User: What surface does this minibinder cover on its target, HsaB, the reductase subunit of a flavin-dependent monooxygenase from Actinomycetes?

Target sequence: MTASPELGTAQAASPELLKSVFRRHAAGVAVITAQQGGRPVGFTATSLNSVAAEPPLVSFGIGTGSSSWPVVAEADHIGVHILGEHQQDLAATFARSGADRFGPPTDWSTGPEGVPVIDGVLAWLVCKVVARIPAGDHRIVLGQAIAGDLTGAGRPLLYHQGRFNALRD

Starting binder: GQEDLELFLRIMEKYFEKYGEDQELSEETFREMEEFMEKEAGDNEQAKSIFASVLANMMKLYGLYSSQ

Predicted complex (target, then binder):
């Protein structure tokens, strides 16, 4: 790393600096769901963003090598689930390759537009997929929210510095 | 509103028709997308706002924001 006179003691920007800075940025943890012929799929995402209020848009990234991508690529609707602080095991299951994600102990049911809805989350949305925007070996999926549920309670599950975490009292 | 989203989507479709979907992400690609959106969106600030959010997600995936 080098400092320049124009920067004083700061570092010049680099990919490595930027990655290090954003590892210190906490993220919420979501689970994205979809279905194909009634068969549910889903994965853990830390890239969920609110894009616009009107229309109500959210976005997330998915790798085209993900086991969920073949279903998400064709899905008309997807589910977005905001996880609570006690759902670290659920998050880990939906992040683990080869896991039986919709088997026990996952509690889920068929929700609006046939979308799998996971029970016990802080909140969920069902979204219509409006775009799958190319981004190298990823796609940015843009969803327009059409229904949701806010009956959950509690504090969020967080992801920070590569670990699941929770808020402190 | 909905018309602004639809404009954004049409502009992105035109962009990928012109430049291809298989481009690797780079600083040059981000600049090309931004210039294309600015030119095609005219004075539609909402379409530009949607684009800015999507670009931020692309930059995160490129490793400028990513912690995943």
């Amino acid at each position: 790393m080098t400092a320049s006179p124009e920067l004083g003691t700061a570092q010049a920007a680099s990919p490595e600096l930027l990655k290090s800075v954003f590892r210190r940025h906490a993220a919420g943890v979501a689970v994205i769901t979809a279905q194909q012929g009634g068969r549910p799929v889903g994965f853990t995402a830390t890239s969920l963003n609110s894009v616009a209020a009107e229309p109500p848009l959210v976005s997330f990234g998915i790798g085209t090598g993900s086991s969920s991508w073949p279903v998400v690529a064709e899905a008309d609707h997807i589910g977005v689930h905001i996880l609570g602080e006690h759902q670290q095991d659920l998050a880990a299951t939906f992040a683990r390759s080869g896991a039986d994600r919709f088997g026990p102990p996952t509690d889920w049911s068929t929700g609006p537009e046939g979308v799998p809805v996971i029970d016990g989350v802080l909140a969920w949305l069902v979204c219509k997929v409006v775009a799958r925007i190319p981004a190298g070996d990823h796609r940015i999926v843009l969803g327009q929210a059409i229904a949701g549920d806010l009956t959950g309670a509690g504090r969020p599950l967080l992801y920070h510095q590569g670990r699941f975490n929770a808020l402190r009292d | 509103g909905q018309e602004d989203l639809e404009l954004f989507l049409r502009i992105m479709e035109k962009y990928f028709e012109k430049y291809g979907e298989d481009q690797e992400l780079s600083e040059e690609t981000f600049r090309e997308m931004e210039e294309f959106m600015e030119k095609e969106a005219g004075d539609n600030e909402q379409a530009k706002s949607i684009f800015a959010s999507v670009l931020a997600n692309m930059m995160k995936l490129y490793g400028l924001y990513s912690s995943q």

Model: It covers several strands, their adjoining loops and part of a helix. The target's P55, L57, I133, P134, A135, I140 and L142 form a largely nonpolar patch, with polar S59 and Q144 alongside. The binder's first and third helices supply most of the contacts. All structures and outcomes here are computed predictions, untested by experiment.

User: Taking the starting binder as the baseline, how does the candidate L5F+F8D+M12F+F16Y fare?

Model: In the baseline, L5 rests on the target's P55 and L57, F8 on I133 and L142, and F16 on I133 and P134, while M12 grazes I133. The candidate scores far below it and cannot be placed reliably on the target. Putting aspartate against a nonpolar patch is a plausible cause, but the mutations are not tested separately.

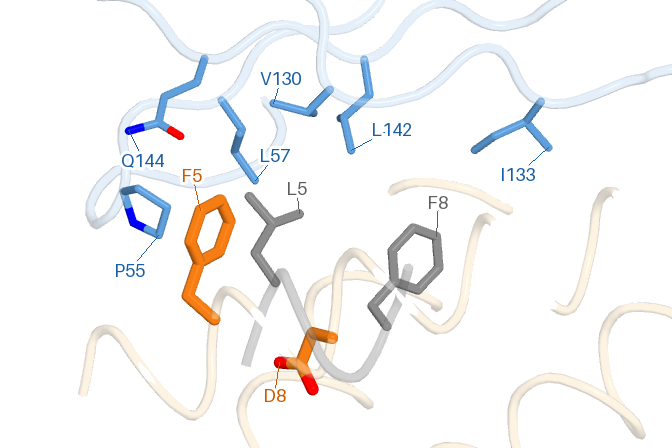
L5F and F8D near the target's P55, L57, I133 and L142, with old side chains gray, new ones orange and target residues blue. Throughout, dashed lines are the polar contacts of just the one model drawn; the text counts only contacts that most of the models share.

User: What about L5G+V54E+K60H+S67Y?

Model: Besides L5's contacts, V54 meets the target's I133 and K60 hydrogen-bonds to the backbone of its T46; S67 has no consistent partner. Predicted binding is much weaker, and the binding mode is uncertain. Removing the leucine side chain or burying a glutamate could each disrupt hydrophobic packing.

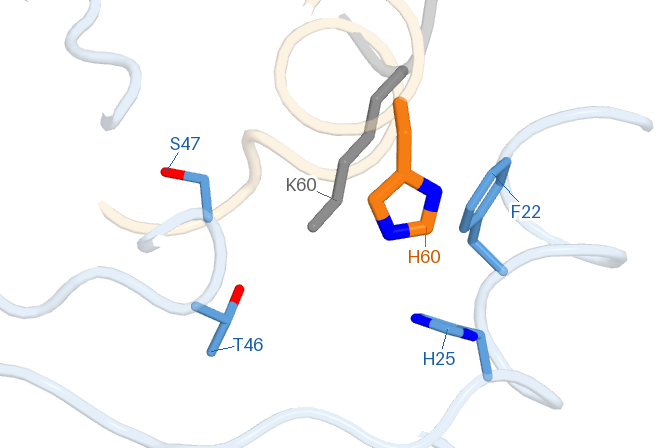
K60H with the target's F22, H25, T46 and S47.

User: The binder's S66 only brushes the target's K19. What does S66L do?

Model: It is expected to reduce affinity. The leucine lies against the target's P15, and the binder's G1 gains a backbone hydrogen bond with the target's E54. These added contacts do not explain the decline.

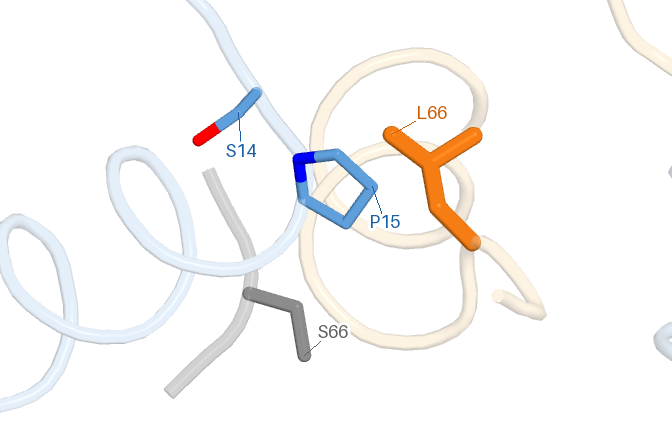
S66L beside the target's S14 and P15, with the old binder superimposed on the new pose.

User: And G1A+L9E+F16K+L25R?

Model: G1 lightly touches the target's E54 and P55, and L9 its V130, A131 and L142. F16 covers I133 and P134, and L25 sits on A135. This candidate is far inferior by the score, with no dependable pose. Three nonpolar side chains become charged, which probably suits this greasy surface poorly, though none can be singled out.

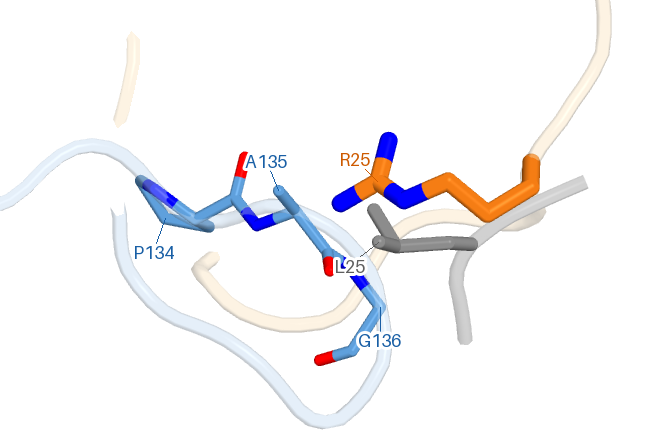
L25R near the target's P134, A135 and G136.

User: What happens with F16L alone, where the ring touches the target's I133 and P134?

Model: Predicted affinity is much lower. Leucine keeps the contact with P134 but loses I133. Being hydrophobic is apparently insufficient here: the broad phenyl ring may be needed to span both residues.

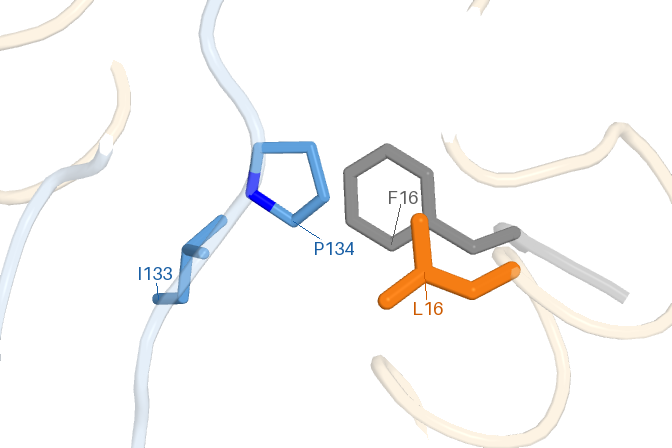
F16L with the target's I133 and P134.

User: The binder's M58 lies against the target's I133, A135 and I140. How does M58L compare?

Model: It scores far below the baseline. Leucine retains A135 and I140 but no longer reaches I133. Methionine is longer, unbranched and flexible, so it probably fits among these residues in a way that leucine cannot.

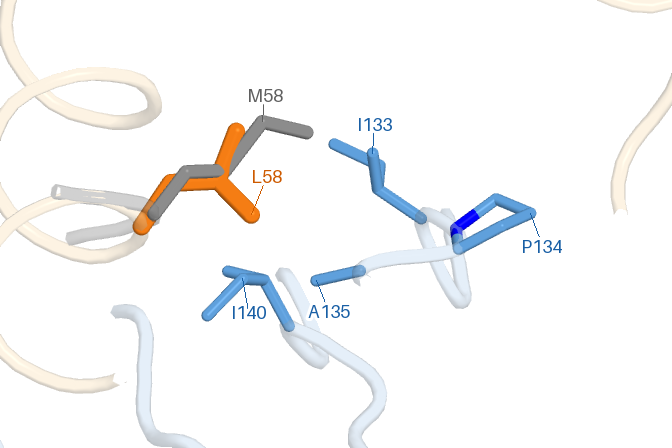
M58L among the target's I133, P134, A135 and I140.

User: What about Q23A, in the binder loop that skims the target's G136?

Model: Predicted binding is essentially unchanged, so Q23 stays. Alanine makes the same faint contact, suggesting that the glutamine side chain contributes little.

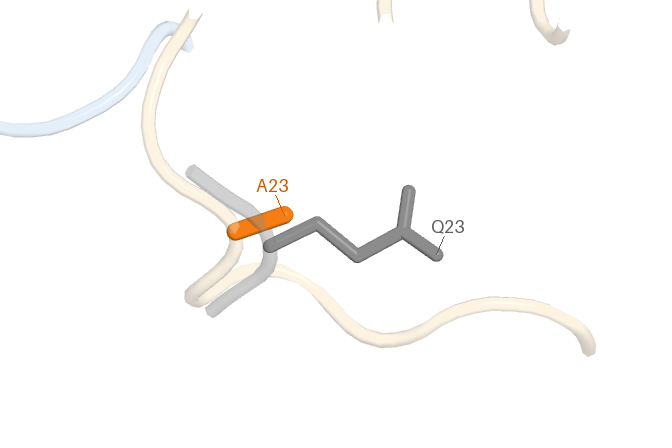
Q23A, with no target residue near enough to be drawn.

User: How does G1D+L25Q+I50V+G63N do?

Model: L25 rests on the target's A135 and I50 on its L57. G1 is marginally in contact with E54 and P55, and G63 with L18 and K19. The combination is expected to reduce affinity sharply, and its placement is unreliable. A polar residue at 25, a shorter one at 50, or an acid near the target's E54 might each contribute.

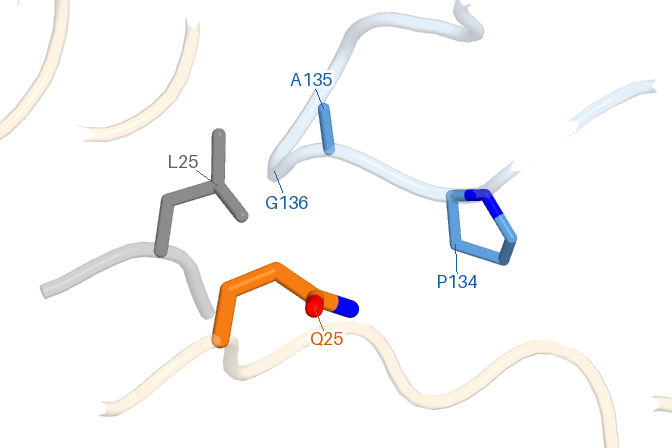
L25Q near the target's P134, A135 and G136.

User: The binder's L64 grazes the target's L18 and F22. What comes of L64V?

Model: It scores about level with the baseline and is not adopted. Valine has no lasting contact with the target, while the backbone hydrogen bond between the binder's G1 and the target's E54 appears again. The leucine's light contacts seem dispensable.

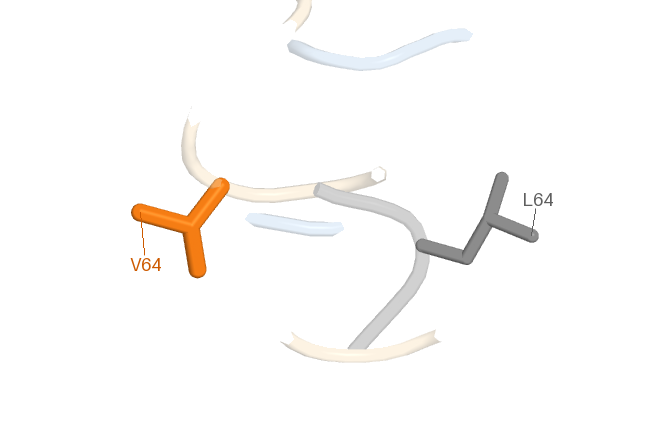
L64V, with the old binder superimposed on the new pose and no target residue close enough to show.

User: The binder's N57 hydrogen-bonds to the target's S59 and leans on I140. What does N57Q do?

Model: Predicted affinity is higher, and this candidate becomes the baseline. Glutamine keeps both contacts and adds a hydrogen bond to the backbone of the target's S47. The binder's S53 also gains one with the target's N49. The extra methylene probably lets the same amide group reach a second polar partner.

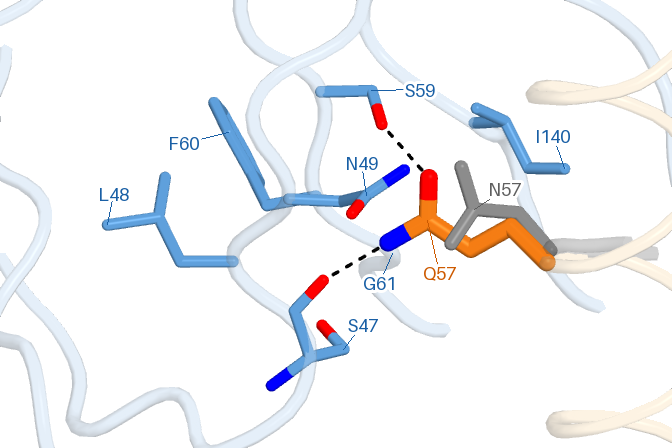
N57Q with the target's S47, N49, S59 and I140.

User: With Q57 in place, what about D22N+M59K+G63A+Y65K?

Model: Going in, D22 has no regular partner, M59 brushes the target's L18, G63 brushes L18 and K19, and Y65 now lies against H138. The candidate is superior by the score, so all four mutations enter the baseline.

K65 forms a salt bridge with the target's D137, and A63 settles against L18. N22 and K59 make no persistent contact, and the binder's L61 loses its hold on the target's I140. The charge pair and the added methyl group are plausible contributors, and alanine also favors a helix more than glycine does, but no mutation is isolated.

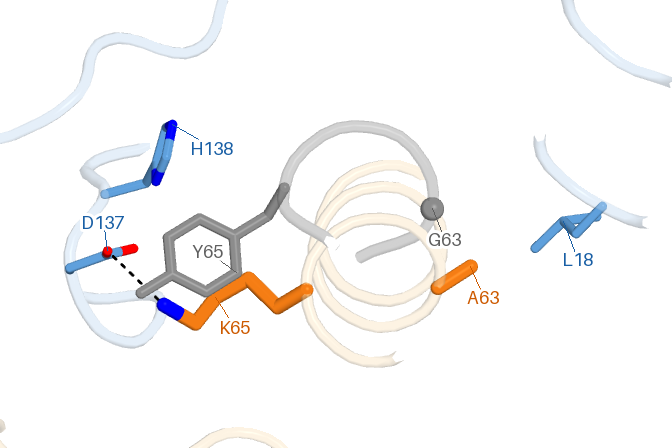
Y65K and G63A with the target's L18, D137 and H138.

User: How does M12F+Q46E+S53D+L61Y compare with that?

Model: In this baseline, M12 has slight contact with the target's I133, Q46 with A52 and E54, and S53 with V51, while L61 rests on H138. Predicted binding is much weaker.

Yet contacts grow. F12 presses on I133 and D53 on V51, while E46 keeps its light touch. Y61 retains H138 and meets the target's G61, hydrogen-bonding to its backbone. The binder's G1 bonds to the target's E54, and its L25 reaches G136. These gains do not account for the result, although new acids beside nonpolar V51 and acidic E54 could be costly.

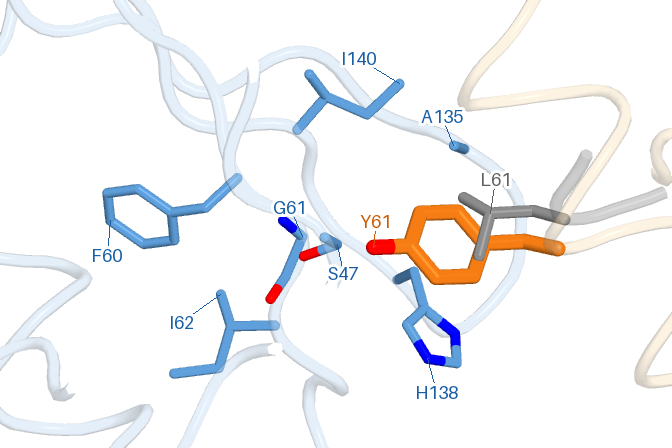
L61Y with the target's G61, H138 and I140.

User: What about G1I, where glycine just reaches the target's E54 and P55?

Model: The candidate is inferior by the score. Isoleucine makes fuller contact with both residues, so lost contact is not the explanation. A bulky nonpolar group may be poorly suited beside the charged E54.

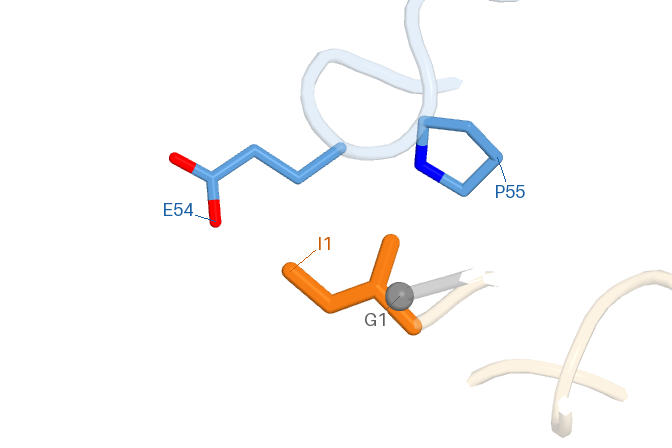
G1I with the target's E54 and P55.

User: The binder's L61 sits against the target's H138. Does L61I change anything?

Model: Predicted affinity holds about steady, and leucine stays. Isoleucine keeps the H138 contact, so this position seems to tolerate different branching in a side chain of the same size.

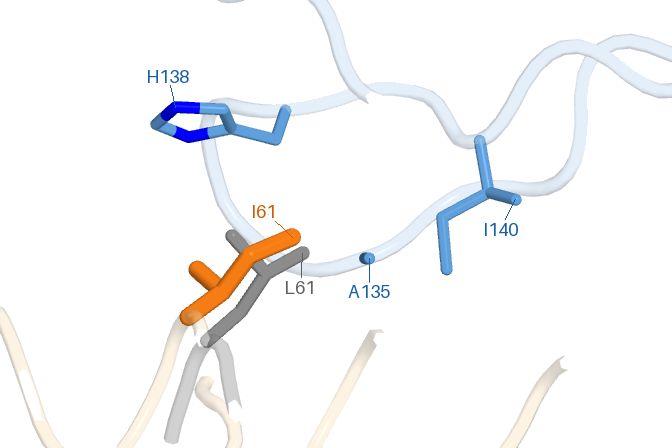
L61I near the target's A135, H138 and I140.

User: And S67A?

Model: By now S67 lies against the target's P15 and K19. The candidate scores much the same as the baseline, which is retained. Alanine preserves both contacts, implying that the serine hydroxyl matters little.

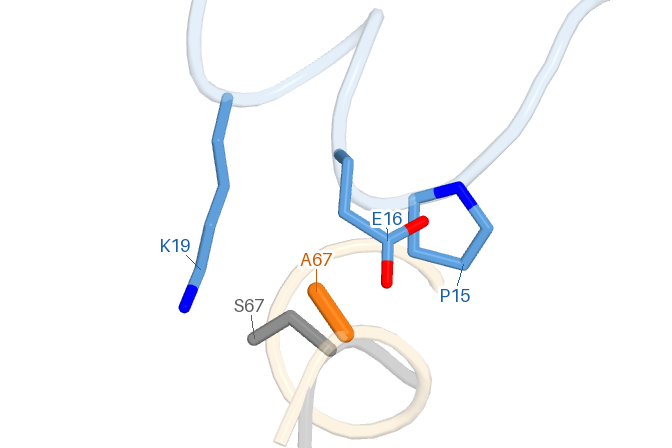
S67A with the target's P15, E16 and K19.

User: What does S66L do on this baseline, where the serine grazes the target's P15?

Model: Predicted binding is about equal, and S66 stays. Leucine again lies against P15. The same mutation scores below the starting binder when made there, so its effect seems to depend on the background, but the added contact brings no net benefit in either case.

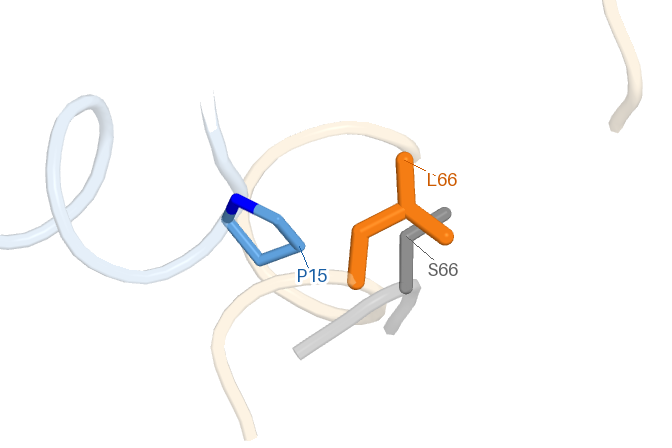
S66L beside the target's P15.

User: The binder's L25 rests on the target's A135. How does L25Y fare?

Model: It is expected to reduce affinity. Tyrosine keeps that contact and adds a hydrogen bond to the A135 backbone, and the binder's L61 regains the target's I140. The contacts leave the decline unexplained, though the larger ring may fit this loop less comfortably.

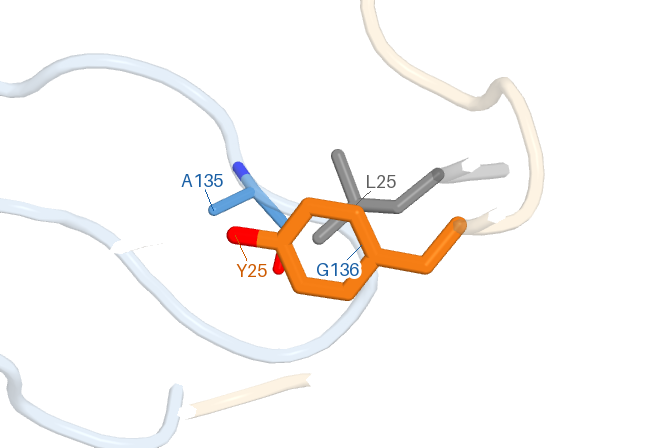
L25Y with the target's A135 and G136.

User: What about F8V+L25M+Q57W+K65N?

Model: F8 covers the target's I133 and L142, and L25 its A135. Q57 bonds to S47 and S59 while touching I140, and K65 pairs with D137. Predicted affinity is far lower, and no trustworthy pose emerges. Shrinking F8, swapping the amide at 57 for a bulky ring and removing the charge at 65 could each hurt, but their shares are unknown.

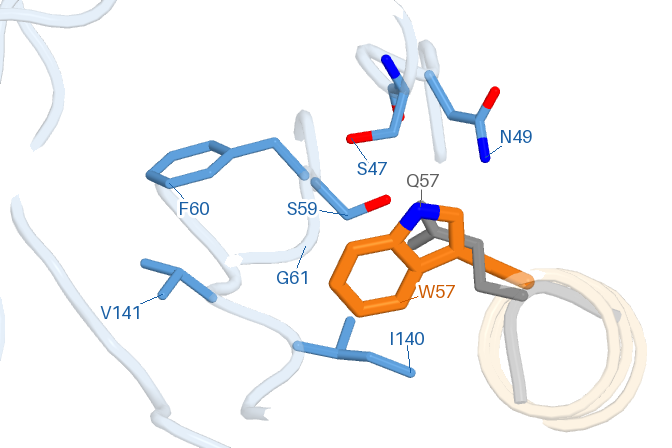
Q57W near the target's S47, N49, S59 and I140, with the variant superimposed on the earlier design's pose.

User: Which design is best overall?

Model: The one carrying D22N+N57Q+M59K+G63A+Y65K. It scores far above the starting binder, and its interface is predicted with confidence.

Final binder: GQEDLELFLRIMEKYFEKYGENQELSEETFREMEEFMEKEAGDNEQAKSIFASVLAQMKKLYALKSSQ

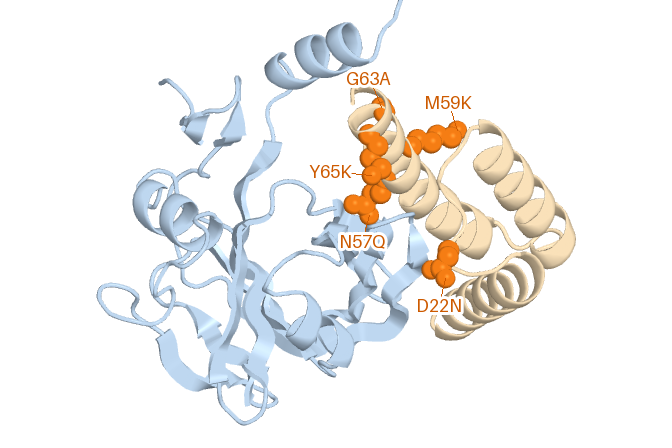
The final complex, with the target pale blue, the binder pale orange and side chains that differ from the start as orange spheres.

User: So what does this target want from a binder?

Model: The predictions favor close hydrophobic coverage of its strands. The binder's L5 and I50 cover the target's L57 and its neighbors, F8, F16 and V54 gather around I133, and L25 and M58 meet A135. Single mutations support phenylalanine over leucine at 16, leucine over tyrosine at 25, and methionine over leucine at 58. In the final model M58 rests on A135 and I140 without clear contact with I133, so its overall fit may matter more than that one partner.

Among polar contacts, the clearest preference is glutamine at 57, reaching the target's S47 backbone and S59. The binder's Q2 also bonds to the target's Q144, though it is never varied. Lysine at 65 opposite the target's D137 and alanine at 63 against its L18 are favored as part of a group. Binder positions 23, 61, 64 and 67 tolerate the modest single changes tried.

The predictions argue against bulk at position 1 and, less directly, against charges facing the nonpolar patch, since those come only in combinations. They also caution against adding contacts for their own sake: several candidates touch more of the target and still score below the baseline.